User: What chemical problem does this site on the Roadblock/LAMTOR2 domain-containing protein from Nitrososphaera viennensis pose for a binder?

Advisor: It is largely a helical surface, with leucine and methionine among polar and charged side chains. A binder has to cover the greasy parts without burying polar groups that lack partners.

User: The target sequence is MHVRKTLLTKIADLREDIIFCGIATNAEIVDYYYKQDSRIPLPKDKDMKRMVLQSTLMTSMLKTNEGIVGKSKFLVIVHEDINSMLFPFKDDSVMAVTFLKFEEIEELAKDVLDLAKTHL

The starting minibinder, 68 residues long, is MSLVVQLISFAIKALRKVDETGSETLVALLKRVIRLINRYARRNGKDGDEDDEIQSELDDIKDEVENA

How do they meet?

Advisor: The binder's first two helices lie against target L53, L57, M61 and T64, with polar links to target E28, S60 and D92. All structures and outcomes here are computed, not measured, with each effect drawn from comparing predicted interfaces. Every swap is in the binder, and each candidate is built on and compared with the current lead, initially this starting design.

User: Is K31E worth pursuing for binding?

Advisor: No, it is predicted to bind worse. Binder K31, in helix 2, forms a salt bridge with target E28 and rests against target A27 and L53. With glutamate there, no reliable pose emerges, plausibly because attraction to that acid becomes repulsion.

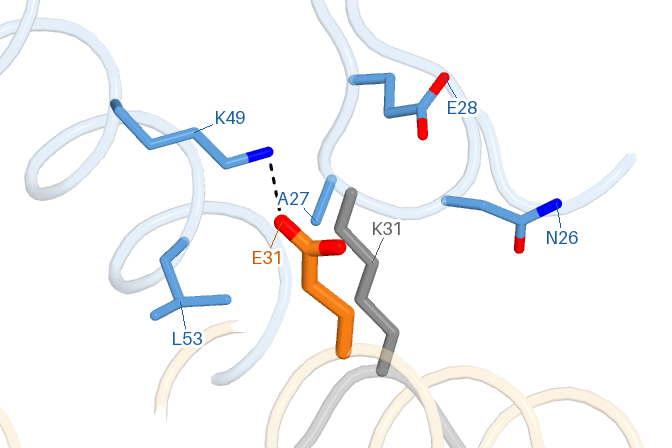
K31E near target A27, E28 and L53, with the old side chain gray, the new one orange and target residues blue. These views use one predicted model apiece and draw its polar contacts as dashes; the text counts only contacts that most of the models share.

User: How does binding shift, if at all, with Y40F/G45S?

Advisor: It isn't predicted to shift, so the lead stays. Phenylalanine at binder position 40 meets target T64 just as tyrosine does, suggesting that the hydroxyl is dispensable. Position 45, in a loop, has no lasting target contact either way.

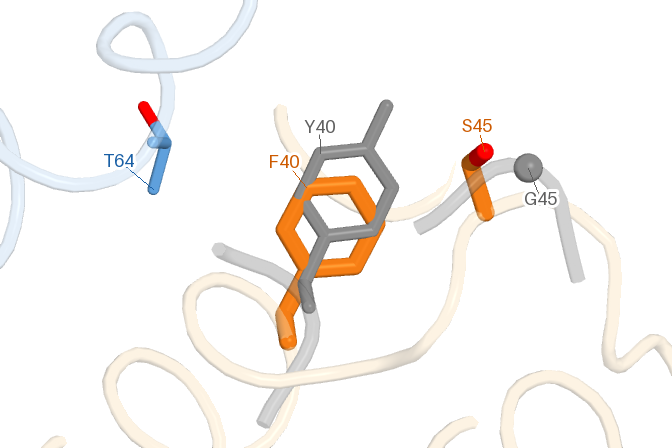
Y40F/G45S, shown with target T64.

User: Is I34L/I37K/R42E an upgrade over the current lead?

Advisor: No, it's a predicted downgrade, with no dependable bound arrangement. In the lead's helix 2, I34 lies on target L57, I37 lies on target S60, and R42 pairs with target D92. The swaps reshape one nonpolar contact, put a charge into another and reverse a charge facing an acid. Any of these could be responsible.

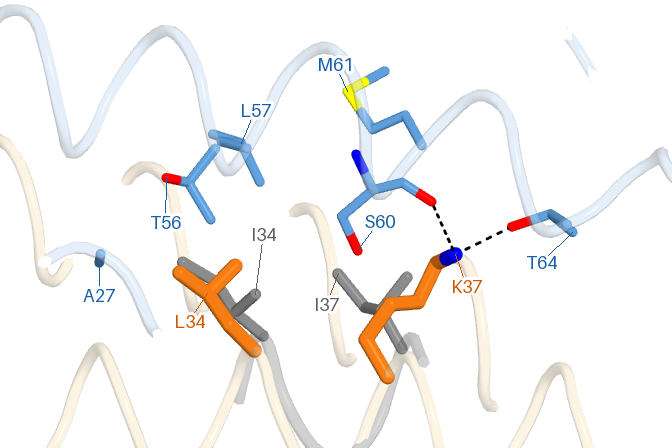
I37K and I34L near target T56, L57, S60 and M61.

User: Describe the change in predicted affinity from I8F/A11F/I37V.

Advisor: Predicted affinity falls, and the binder's placement becomes uncertain. Binder I8 and A11, in helix 1, ordinarily meet target M61 and L57, while I37 meets target S60. Two new rings might crowd the interface, or valine might reach too little of it, but this candidate cannot separate those possibilities.

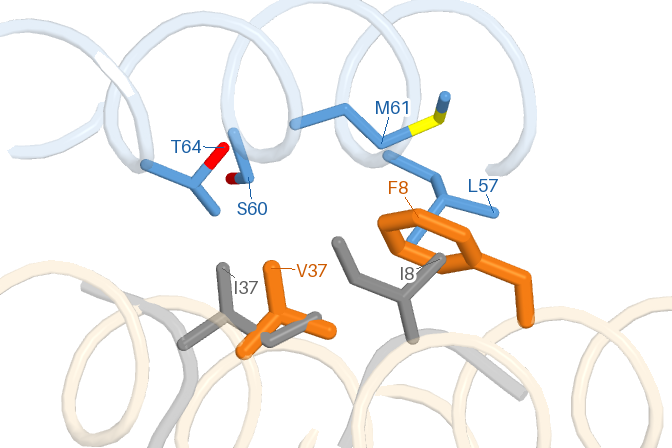
I37V and I8F near target L57, S60, M61 and T64.

User: Does binding get worse or better with V4F?

Advisor: Worse, according to the prediction. Binder V4 sits against target T64 near the start of helix 1, and phenylalanine leaves no trustworthy pose. This is a lone swap, so the position seems poorly suited to a large ring.

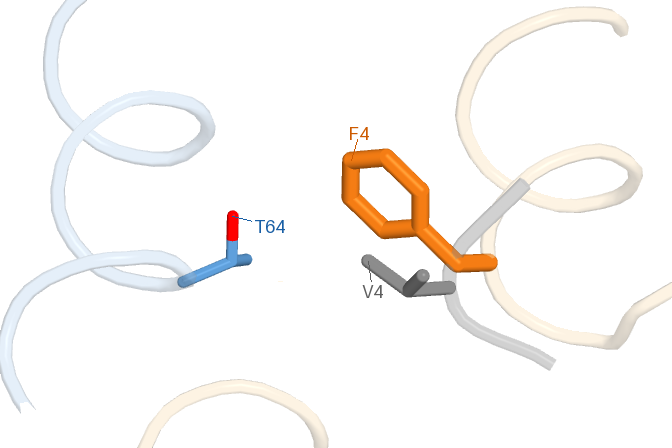
V4F beside target T64.

User: True or false: L15E/D19Q/L30T changes binding very little.

Advisor: True, as modelled, and the lead is unchanged. Binder L15 rests on target Q54, whereas glutamate hydrogen-bonds to it and lies against target L57. Glutamine at 19 gives up aspartate's contact with target R50 and only grazes Q54. Threonine at 30 meets target L53 more fully than leucine does, while binder K31 loses that contact. The gains and losses may cancel.

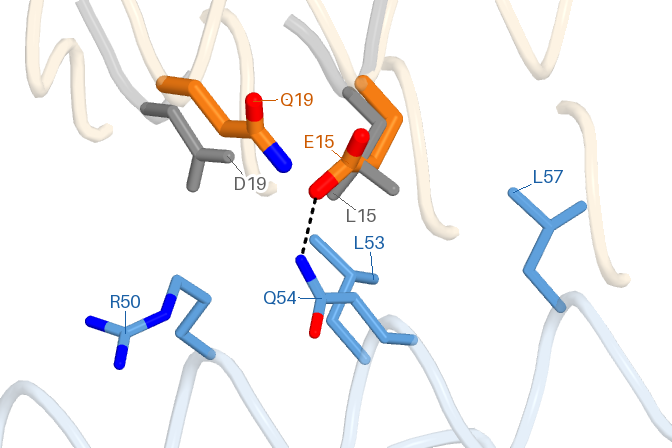
L15E and D19Q near target R50, L53, Q54 and L57.

User: Is V27L/K31R/N38G worth pursuing?

Advisor: No, weaker binding is predicted, without a credible pose. In the lead, V27 touches target L53, K31 pairs with target E28, and N38 hydrogen-bonds to target S60 and D92. Arginine keeps the charge but changes its shape, while glycine removes the hydrogen-bonding side chain and tends to loosen a helix. No one swap can be singled out.

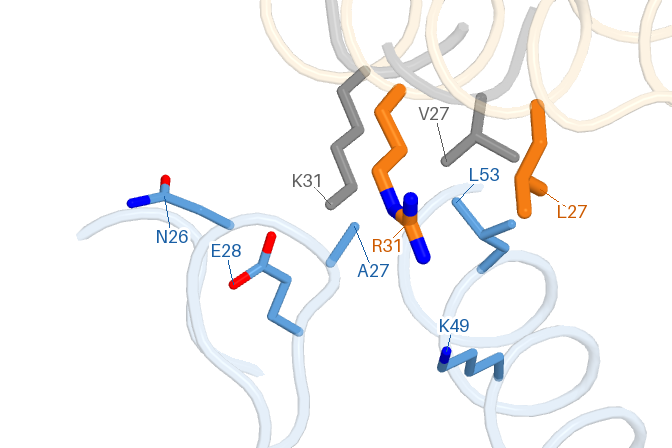
K31R and V27L near target A27, E28 and L53.

User: Which way, if any, does V4I/V27I/I34V move binding?

Advisor: Downward, in the prediction. These binder positions contact target T64, L53 and L57 respectively, and the candidate has no well-defined placement. Each swap adds or removes just one carbon, so the fit may be sensitive to shape, though the contacts don't reveal where.

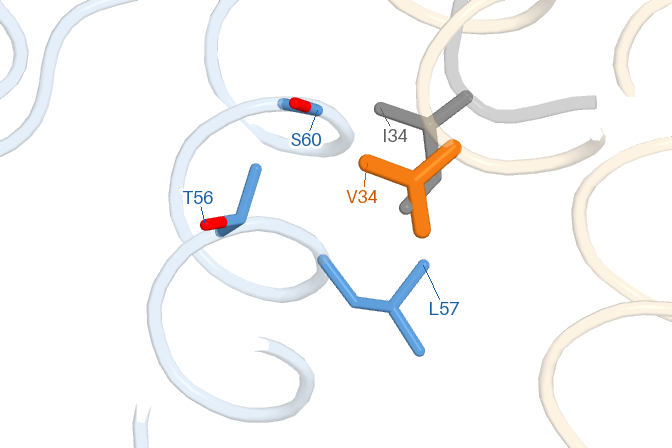
I34V near target T56, L57 and S60.

User: Would I8F/L30F/I61V be an upgrade?

Advisor: Yes, it's a predicted upgrade, and it becomes the current lead. Binder F8 reaches target T64 as well as the M61 that isoleucine touches. F30 lies on target L53 and L57, where leucine only brushes L53. Position 61, in binder helix 3, stays clear of the target. Elsewhere, binder L15 gains contact with L53, K31 shifts from L53 toward target E28, and the salt bridge from R42 to target D92 disappears.

Broader nonpolar coverage probably outweighs the losses, though the credit can't be divided. Since I8F is tolerated here, the earlier setback with it likely involves A11F or I37V.

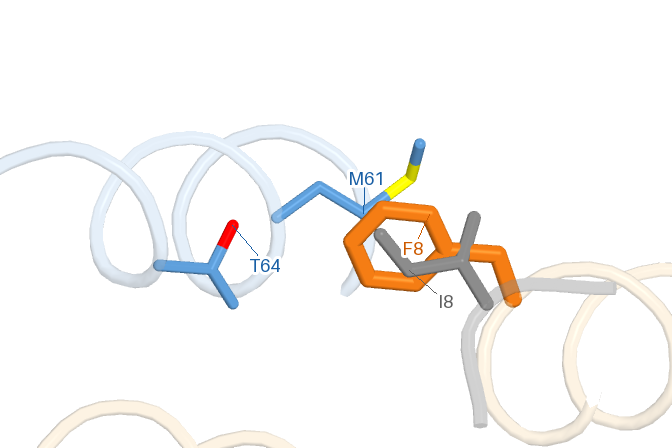
I8F beside target M61 and T64.

User: What happens to predicted affinity with V18M?

Advisor: Predicted affinity drops. Binder V18, in helix 1, makes only glancing contact with target L53, yet with methionine no convincing complex forms. The longer chain may not fit, but so light a contact doesn't explain the result.

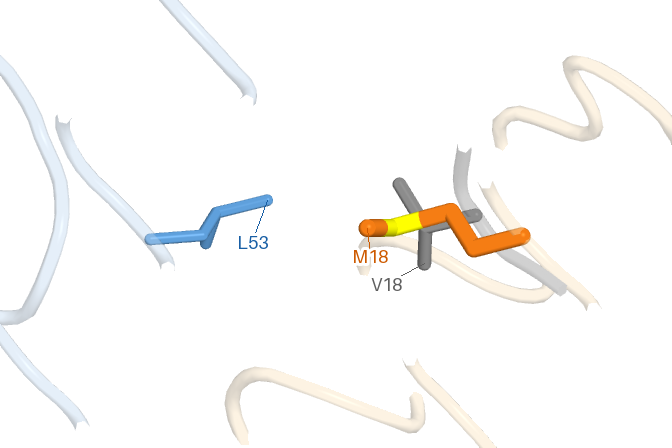
V18M beside target L53.

User: Is binding worse or better with V27L alone?

Advisor: Better, by the prediction, and this is the new lead. Binder V27 no longer has a steady target contact, while leucine just reaches target E28 and L53. Binder D19 also gains a salt bridge to target K46, F30 gains target A27 as K31 loses it, and I34 gains target S60. The benefit may come from this wider resettling. The earlier candidate containing V27L may have suffered from its other swaps or its different background.

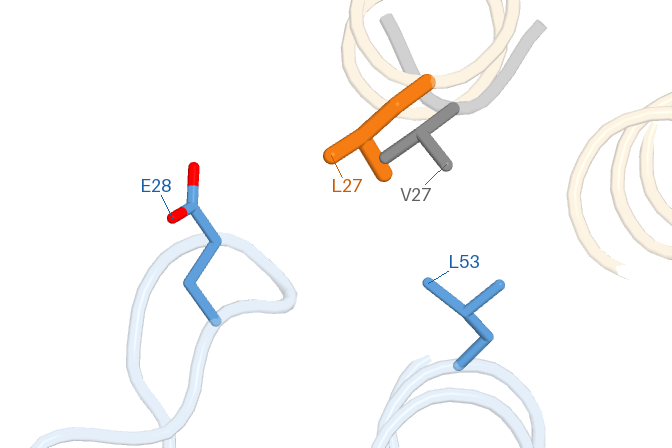
V27L near target E28 and L53.

User: True or false: E20R makes very little difference to binding.

Advisor: False; predicted binding deteriorates. Either side chain at this helix 1 position only skims target K46, but with arginine the neighbouring binder D19 loses its salt bridge to that lysine. A positive charge here probably makes the area less welcoming to K46.

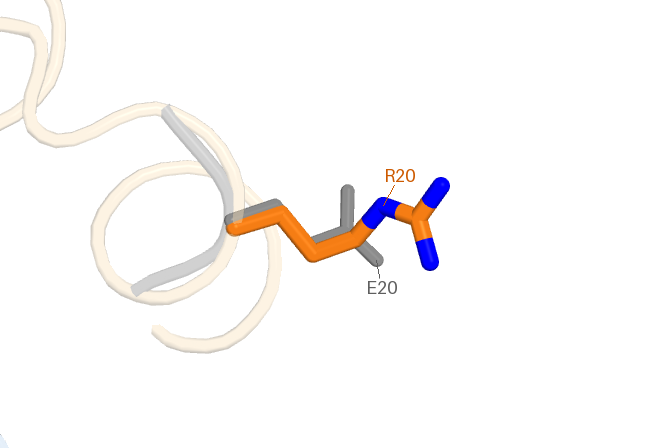
E20R, with no target residue close enough to be drawn.

User: Does D19S/Y40P merit pursuing?

Advisor: No, it is predicted to bind far worse, and no pose can be trusted. In the lead, D19 forms salt bridges with target K46 and R50 plus a backbone hydrogen bond to K46, and Y40 rests on target T64. Serine removes the charge, while proline is liable to disrupt helix 2. D19Q is tolerated in an earlier combination, which casts some suspicion on proline without isolating it.

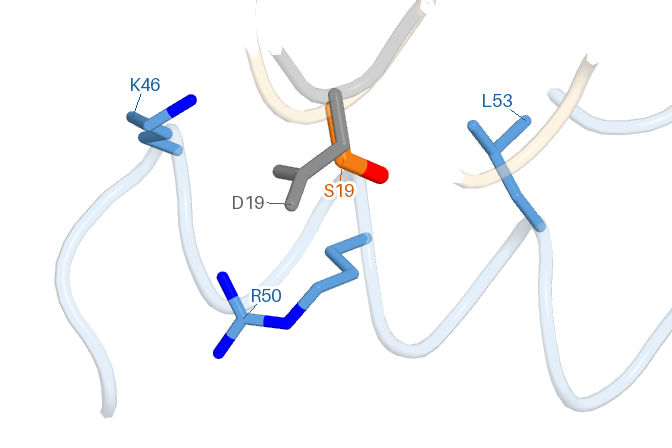
D19S near target K46, R50 and L53, with the variant laid onto the earlier design's pose.

User: Does binding shift with I12W/R16V?

Advisor: It shifts upward in the prediction, and both swaps are carried forward. Binder I12 scarcely reaches target L57, whereas tryptophan settles against it. Position 16, also in helix 1, has no consistent contact before or after. Covering leucine with a broad ring is a plausible explanation, although R16V could contribute indirectly.

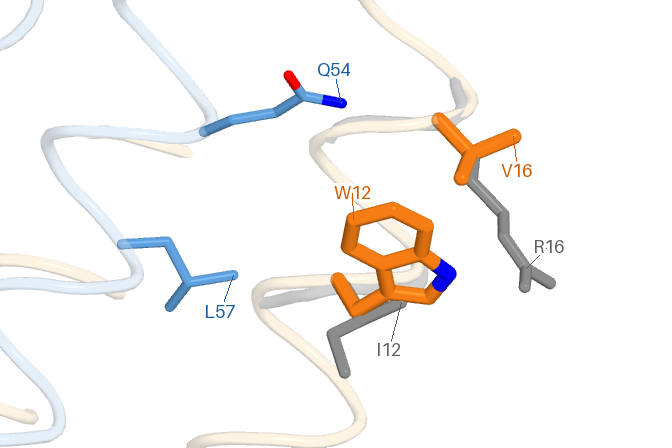
I12W/R16V near target Q54 and L57.

User: Is V5M/F10M/K17L an upgrade on that?

Advisor: Yes, a predicted upgrade, so it takes over as lead. None of these helix 1 positions holds a contact with the target, before or after, so the contacts don't explain the gain. An effect on the binder's own fold is conceivable.

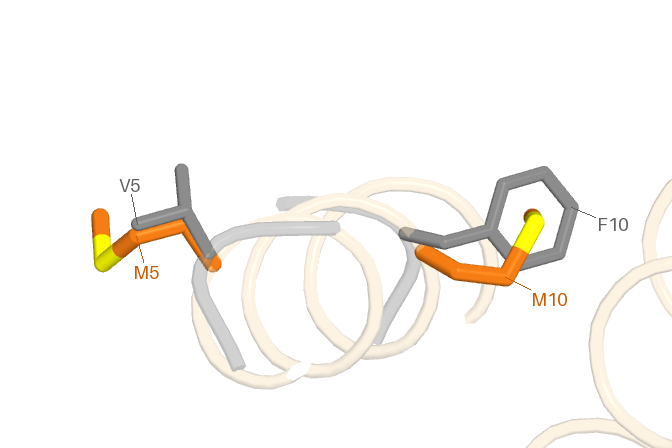
V5M and F10M, with no target residue close enough to be drawn.

User: Describe the effect of A28E/R42K/N44A on predicted affinity.

Advisor: Predicted affinity holds steady, and the lead stays. Alanine at binder position 28 has no lasting contact, while glutamate comes near the like charge of target E28, with no evident net cost. Binder positions 42 and 44, in helix 2 and the following loop, stay off the target in both designs.

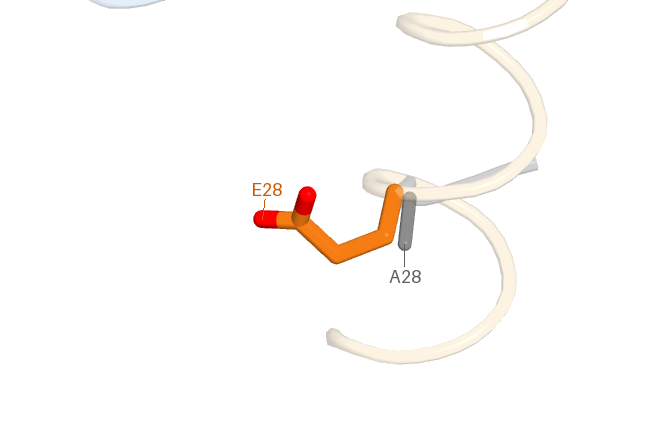
A28E, with no target residue close enough to be drawn.

User: Does F8V/F30A/K31N make binding worse or better?

Advisor: Far worse, as predicted, with no reliable docking. In the lead, F8 covers target M61 and T64, F30 covers target A27 and L53, and K31 touches target N26 and pairs with target E28. Shrinking both rings and removing the charge probably strips several supports at once, though their shares are unknown.

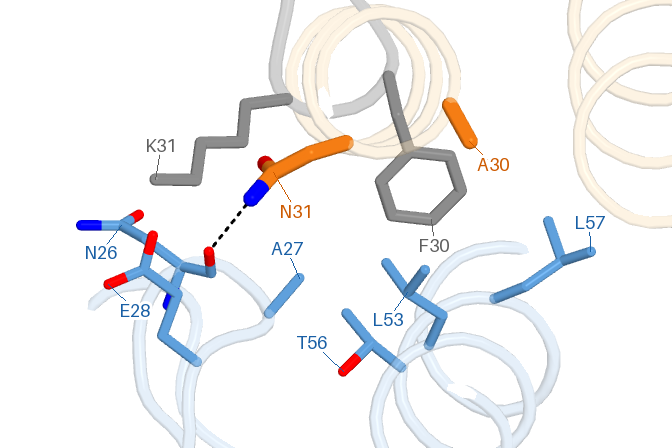
K31N and F30A near target N26, A27, E28, L53 and L57.

User: Which design is best overall?

Advisor: The one carrying V5M/I8F/F10M/I12W/R16V/K17L/V27L/L30F/I61V. It is predicted to bind far better than the start, and its modelled interface is confident.

Its sequence is MSLVMQLFSMAWKALVLVDETGSETLLALFKRVIRLINRYARRNGKDGDEDDEIQSELDDVKDEVENA

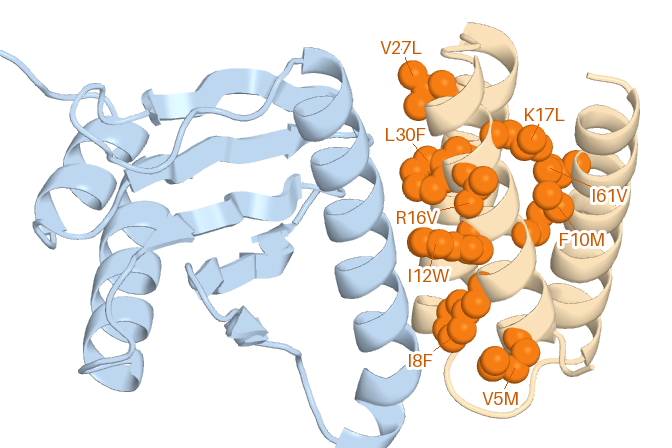
The whole final complex, with the target pale blue, the binder pale orange and side chains that differ from the start as orange spheres.

User: What does this target want from a binder?

Advisor: The predictions favor nonpolar coverage of target L53, L57, M61 and T64. Aromatic side chains at binder positions 8, 12 and 30 supply much of it, though each arrives alongside other swaps. Around them sit the binder's smaller V4, A11, L15, V18, I34, I37 and A41, with leucine preferred to valine at 27 and either tyrosine or phenylalanine acceptable at 40.

At the polar edges, the favored design keeps binder K31 against target E28, D19 beside target K46 and R50, and N38 hydrogen-bonded to target S60 and D92. The salt bridge from binder R42 appears expendable.

The predictions argue against extra bulk at binder positions 4 and 18, an acid at 31 and arginine at 20. On the weaker evidence of combined swaps, they also discourage proline or glycine within helix 2 and shrinking the rings at 8 and 30.